The starting design is a 72-residue minibinder that lays its third and fourth helices against a largely helical face of the B5 domain of the phenylalanine--tRNA ligase beta subunit from Protochlamydia amoebophila. All structures and binding effects described here are computed, not measured.

Target sequence: FLELTIRCRLSRINQILGTTLSRGEVETIFQSLGFHYQWDGQDSFMVCVPTYRTDVKEEIDLIEEVARIYGYDHIPR

Starting design: MTLEEFLKKAPENPGGAEANFVALLEDQGESAFDRYWPIVNKHIAPLSEPTRFEIIIGMIRGLKEYRRLQAQ

Here is the predicted structure of the unmutated complex.
């Protein structure tokens, strides 16, 4: 399958979500989604998303996925 | 919908944030997302984390829904 590469900024994730997630915490979330990623050495992930995820095509979609996974882990049972 | 109205309604009905934000974007345009998310985050900061995230996710979904409606 083809993959789509999306640039996703750590600073933007934290700005939109109002969080202080580390690089490692976001990488763990991308790994849990089954996405490959590379860090650019500054502020961004280059995230490879399988094309069968038609709902994930741009940075804001990745931020929504981060919010959903992060929120799930922090919702009391 | 104005920003002030959105900010008042969001804590009271977090589940309605998507529809309310679509209404805001219909009045003010897509650029309102980039202008307003910092103000919204500041306003909702005292709320519980699940409530905050429901509102934020609603705004993101509202932006996507607005874009979908504009493409029709």
């Amino acid at each position: 399958f083809l993959e789509l590469t999306i640039r996703c900024r750590l600073s933007r994730i934290n700005q939109i979500l109002g969080t202080t997630l580390s690089r490692g915490e976001v990488e763990t979330i991308f790994q849990s989604l089954g996405f490959h990623y590379q860090w650019d050495g500054q502020d961004s992930f280059m995230v490879c998303v399988p094309t069968y995820r038609t709902d994930v095509k741009e940075e804001i979609d990745l931020i929504e996925e981060v919010a959903r996974i992060y929120g799930y882990d922090h919702i009391p049972r | 919908m104005t920003l002030e109205e959105f900010l008042k309604k969001a804590p009271e009905n977090p589940g309605g944030a998507e529809a309310n934000f679509v209404a805001l974007l219909e009045d003010q345009g897509e650029s309102a997302f980039d202008r307003y998310w910092p103000i919204v985050n500041k306003h909702i900061a005292p709320l519980s984390e699940p409530t905050r995230f429901e509102i934020i996710i609603g705004m993101i979904r509202g932006l996507k829904e607005y874009r979908r409606l504009q493409a029709q």

Helix 3 of the binder sits against target Arg12, Gln15 and Ile16. Helix 4 covers a nonpolar surface that includes target Leu17, Ala67 and Tyr70, and its basic residues pair with target Glu58, Asp61 and Glu64. Each variant is compared with its parent, the best design up to that point.

The first change, N41I in helix 3, is predicted to be neutral. Binder Asn41 hydrogen-bonds to the backbone of target Gln15 and Ile16, whereas isoleucine only grazes this region. A new bond from binder Trp37 to the backbone of target Ile16 may compensate.

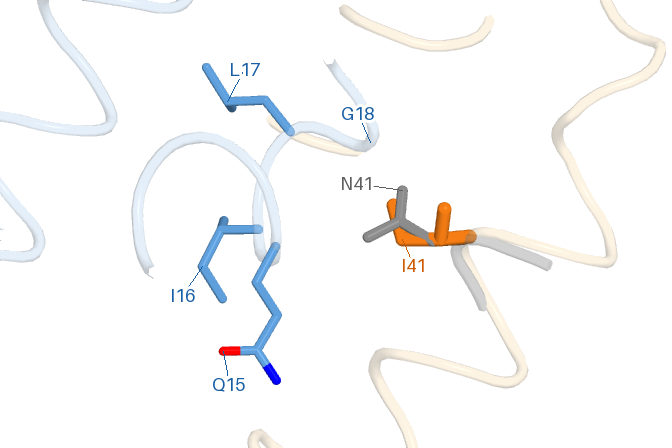
N41I beside target Gln15 to Gly18, with the old side chain in gray, the new one in orange and target residues in blue. Throughout, dashed lines are the polar contacts of just the one model drawn; the text follows the consensus of the predictions, so the two can differ.

K64Y, in helix 4, is expected to reduce affinity sharply. Binder Lys64 forms salt bridges with target Asp61 and Glu64, and the tyrosine variant cannot be placed reliably on the target. This acidic patch probably needs a positively charged partner.

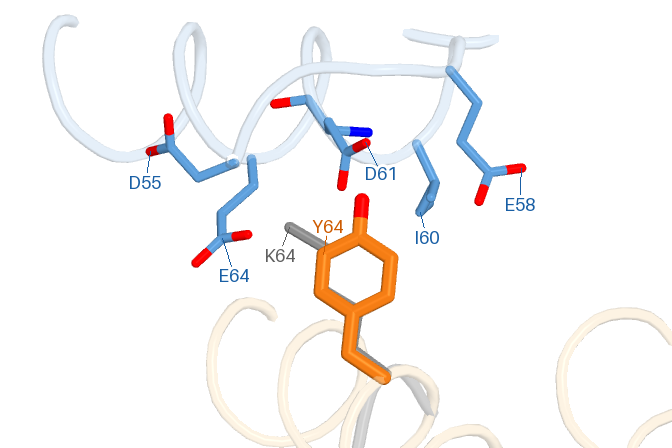
K64Y laid onto the parent's pose, near target Glu58, Asp61 and Glu64.

With W37I, in helix 3, predicted binding is much stronger. Tryptophan spreads across target Arg12, Gln15 and Ile16, while isoleucine rests on Ile16 alone. The contacts do not explain the gain, though the bulky indole may keep the helices from settling closely. This variant becomes the parent.

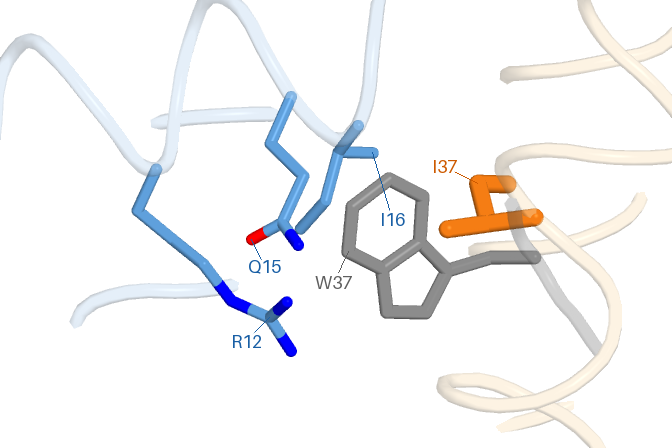
W37I with target Arg12, Gln15 and Ile16.

On this background, N41Y is predicted to be strongly deleterious. Tyrosine keeps the backbone bond to target Ile16 and lies against Leu17 and Gly18, but the bond to Gln15 disappears, and binder Ile56 leaves target Ile16. The ring may be too large to fit without disturbing its surroundings.

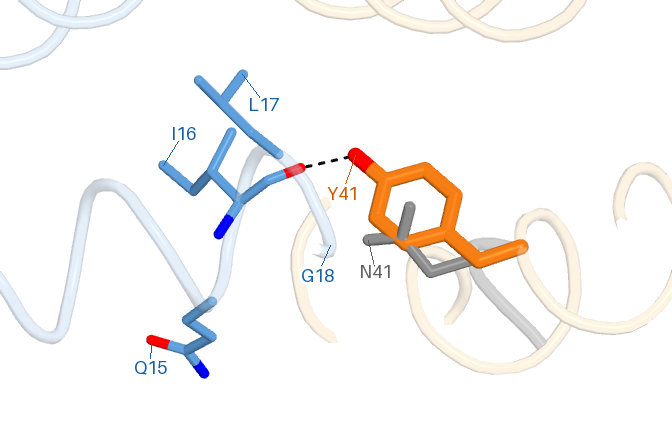
N41Y beside target Gln15, Ile16, Leu17 and Gly18.

I56F, in helix 4, is predicted to destabilize the complex markedly. Isoleucine touches both Ile16 and Leu17 of the target; phenylalanine retains only Leu17, and binder Asn41 loses its bond to target Ile16. Both side chains are hydrophobic, so shape is the likely problem.

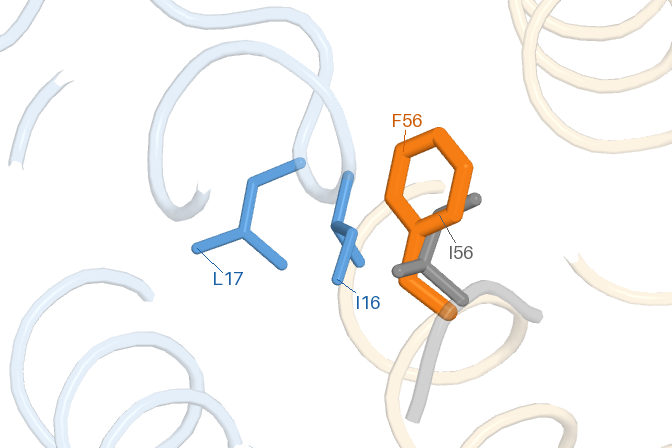
I56F with target Ile16 and Leu17.

N41L leaves predicted binding essentially unchanged. Leucine trades the backbone bonds to target Gln15 and Ile16 for packing against Gly18, which may offset their loss. Binder Ile56 again parts from target Ile16, so that separation alone is unlikely to explain the tyrosine result. The parent keeps Asn41.

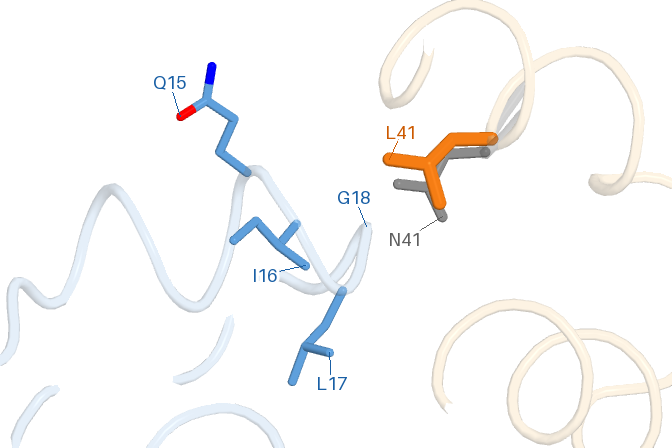
N41L beside target Gln15 to Gly18.

F53M, in helix 4, is predicted to be beneficial. In the parent, phenylalanine contacts target Leu17, Thr19 and Tyr70. Methionine gives up Thr19 but adds Ala67 and Gly71, and binder Ile57 now reaches target Arg68. A flexible chain plausibly fits better over these small residues of the target helix. The change is carried forward with W37I.

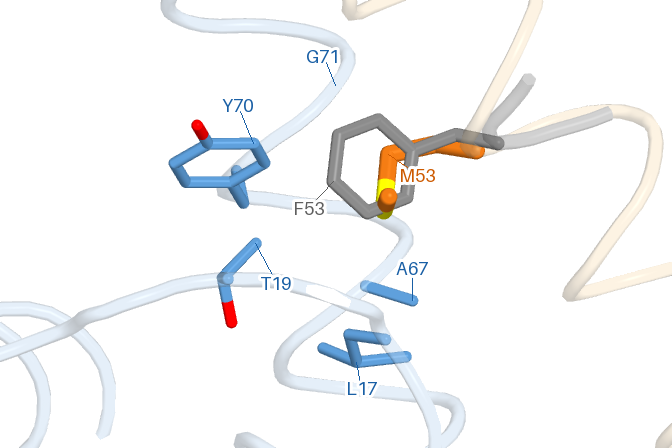
F53M among target Leu17, Thr19, Ala67, Tyr70 and Gly71.

Predicted binding is far weaker with I37N. Isoleucine's packing against target Ile16 gives way to no lasting contact. Binder Asn41 also loses its hold on target Ile16 and Gly18, and binder Ile56 leaves target Ile16, suggesting that nonpolar packing at position 37 steadies the surrounding interface.

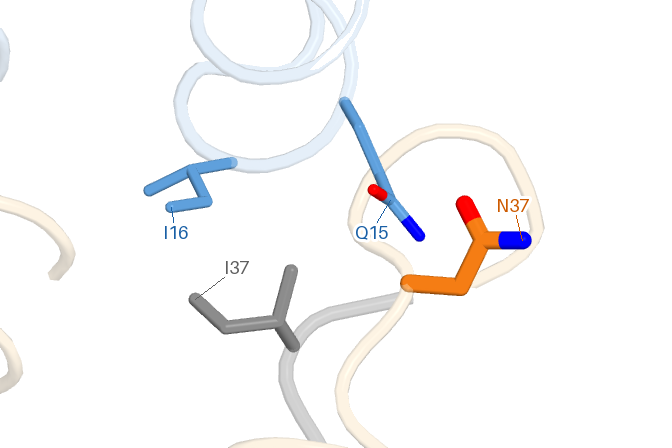
I37N with target Gln15 and Ile16.

The helix 3 change D34E is predicted to be harmless. Aspartate and glutamate both form a salt bridge with target Arg12, whose long side chain can presumably accommodate either length. Asp34 stays in the parent.

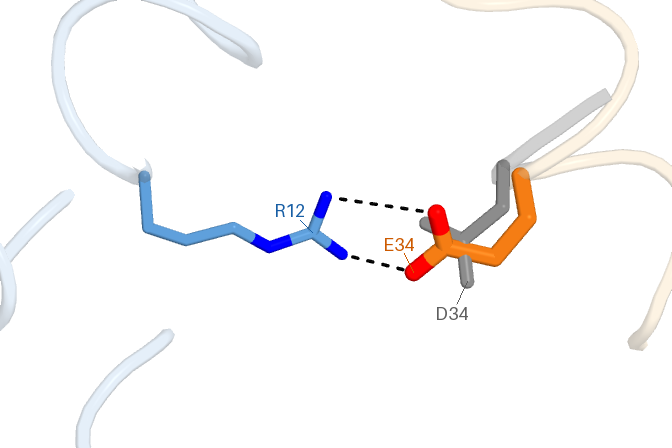
D34E opposite target Arg12.

N41L, made now in the parent carrying Met53, is expected to reduce affinity. Leucine contacts target Leu17 and Gly18 but cannot keep asparagine's bond to Ile16, and this time binder Arg52 also loses its bonds to the backbone of target Leu17 and Gly18. That added loss may explain why a previously tolerated change now carries a cost.

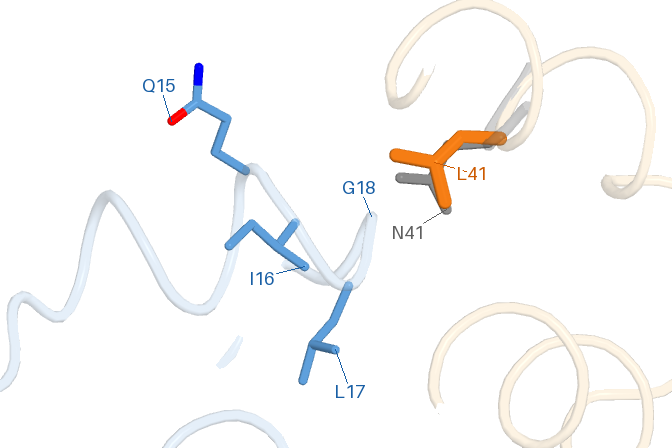
N41L in the Met53 parent, beside target Gln15 to Gly18.

R61M, in helix 4, has little effect on predicted binding and is not retained. Arginine lies against target Glu64 and forms a salt bridge with it, whereas methionine only brushes target Glu64 and Arg68. The bridge appears dispensable, perhaps because binder Lys64 pairs with the same glutamate.

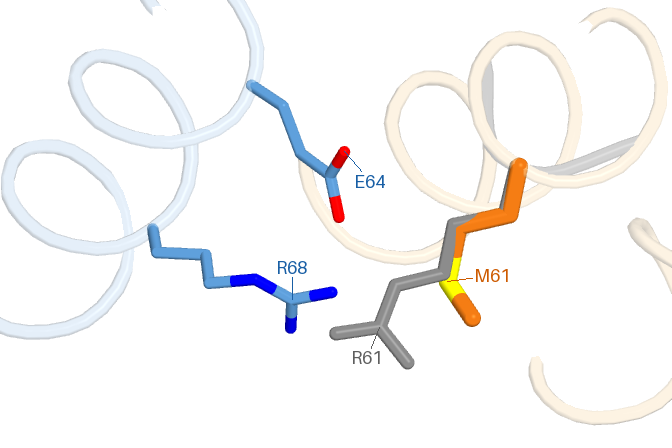
R61M with target Glu64 and Arg68.

P50W, early in helix 4, is predicted to be neutral. Proline rests on target His74 and Ile75; tryptophan meets Gly71, Ile75 and Pro76, while binder Arg52 loses its bond to target Gly18. This end of the interface seems to have room for bulk without rewarding it, and the proline stays.

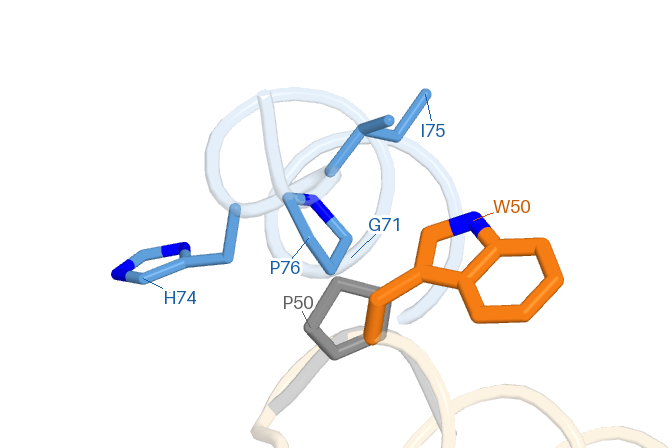
P50W near target Gly71, His74, Ile75 and Pro76.

I37Y is expected neither to enhance nor to reduce affinity. Tyrosine preserves the packing on target Ile16 and adds contact with Gln15 and a hydrogen bond to Arg12. A single ring thus appears to fit, but its extra contacts bring no evident benefit, and the parent is unchanged.

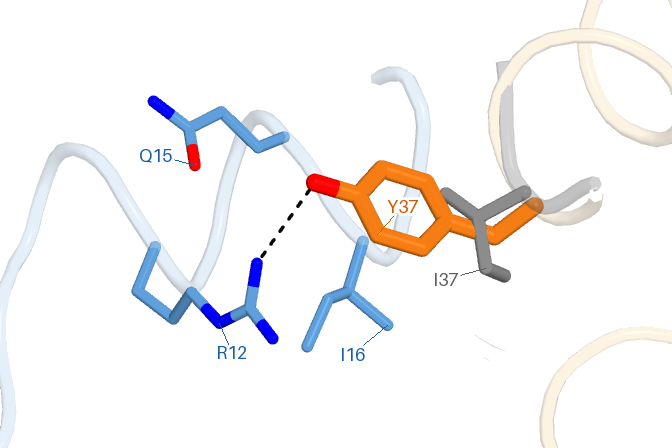
I37Y with target Arg12, Gln15 and Ile16.

For M53I, predicted binding is about that of the parent, which keeps methionine. Isoleucine still covers target Ala67, Tyr70 and Gly71, although it misses Leu17, and binder Asn41 and Arg52 lose their contacts with target Gly18. Covering the target helix seems to be the main job of this position.

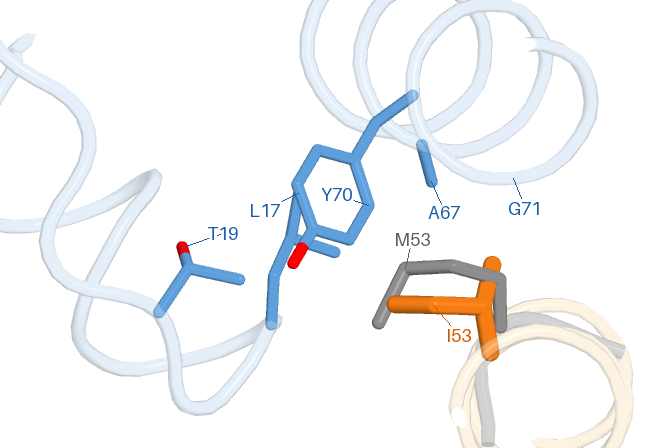
M53I among target Leu17, Thr19, Ala67, Tyr70 and Gly71.

I60K, in helix 4, is predicted to be severely harmful. The binder's Ile60 nestles among Ile16, Ile60 and Glu64 of the target, and with lysine no dependable bound arrangement emerges. Despite the acidic residues nearby, burying a charge in this largely nonpolar site is probably too costly.

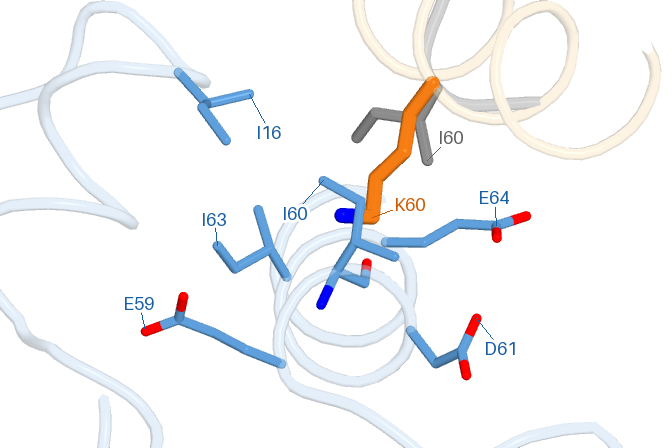
I60K superimposed on the parent's pose, near target Ile16, Ile60, Ile63 and Glu64.

M53A is predicted to destabilize the complex. Alanine scarcely reaches target Ala67 and Gly71 and loses methionine's contacts with Leu17 and Tyr70. Binder Glu49 and Pro50 also lose their packing around target His74, so a larger side chain here may help seat the start of helix 4.

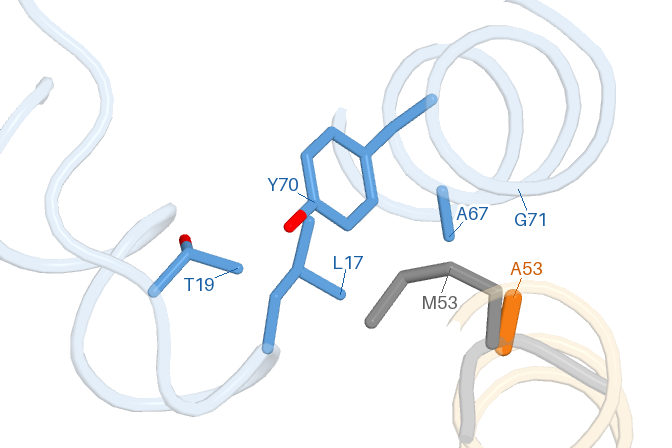
M53A among target Leu17, Thr19, Ala67, Tyr70 and Gly71.

The I37M variant is predicted to bind about as well as the parent and does not replace it. Methionine, like isoleucine, lies against target Ile16, which appears sufficient even though binder Ile56 no longer touches that residue.

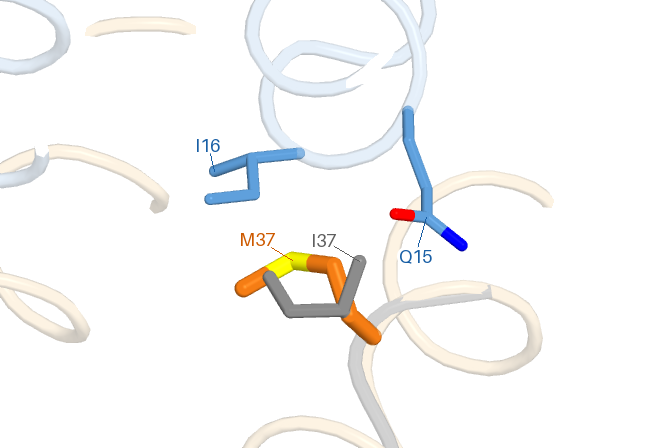
I37M with target Gln15 and Ile16.

The best design overall carries W37I and F53M. Its interface is modelled with confidence, and its predicted binding is much stronger than that of the starting design.

Final design: MTLEEFLKKAPENPGGAEANFVALLEDQGESAFDRYIPIVNKHIAPLSEPTRMEIIIGMIRGLKEYRRLQAQ

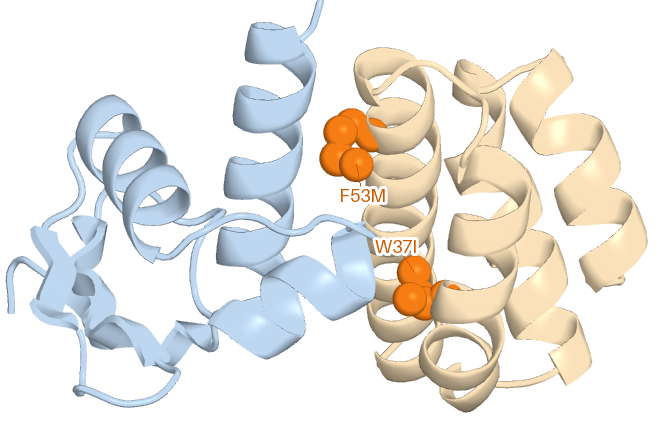
The final complex, with the target in pale blue, the binder in pale orange and the changed side chains, Ile37 and Met53, as orange spheres.

The predictions favor a binder that covers target Ile16, Leu17 and the surface from Ala67 to Gly71 with well-fitted, mostly nonpolar side chains. Binder position 37 accepts isoleucine, methionine or tyrosine, but fares much worse with tryptophan or asparagine. Position 53 prefers methionine or isoleucine to phenylalanine or alanine. Isoleucine suits positions 56 and 60, where phenylalanine and lysine, respectively, are to be avoided.

Around this core, the predictions favor lysine at binder position 64, facing target Asp61 and Glu64, while either acidic residue at position 34 can pair with target Arg12. Asparagine is the safest choice at position 41, where it bonds to the target backbone; aliphatic replacements are at best neutral, and tyrosine is disfavored. Binder positions 50 and 61 appear more permissive, each on the evidence of a single change. Across the interface, fit seems to matter more than added bulk or extra contacts.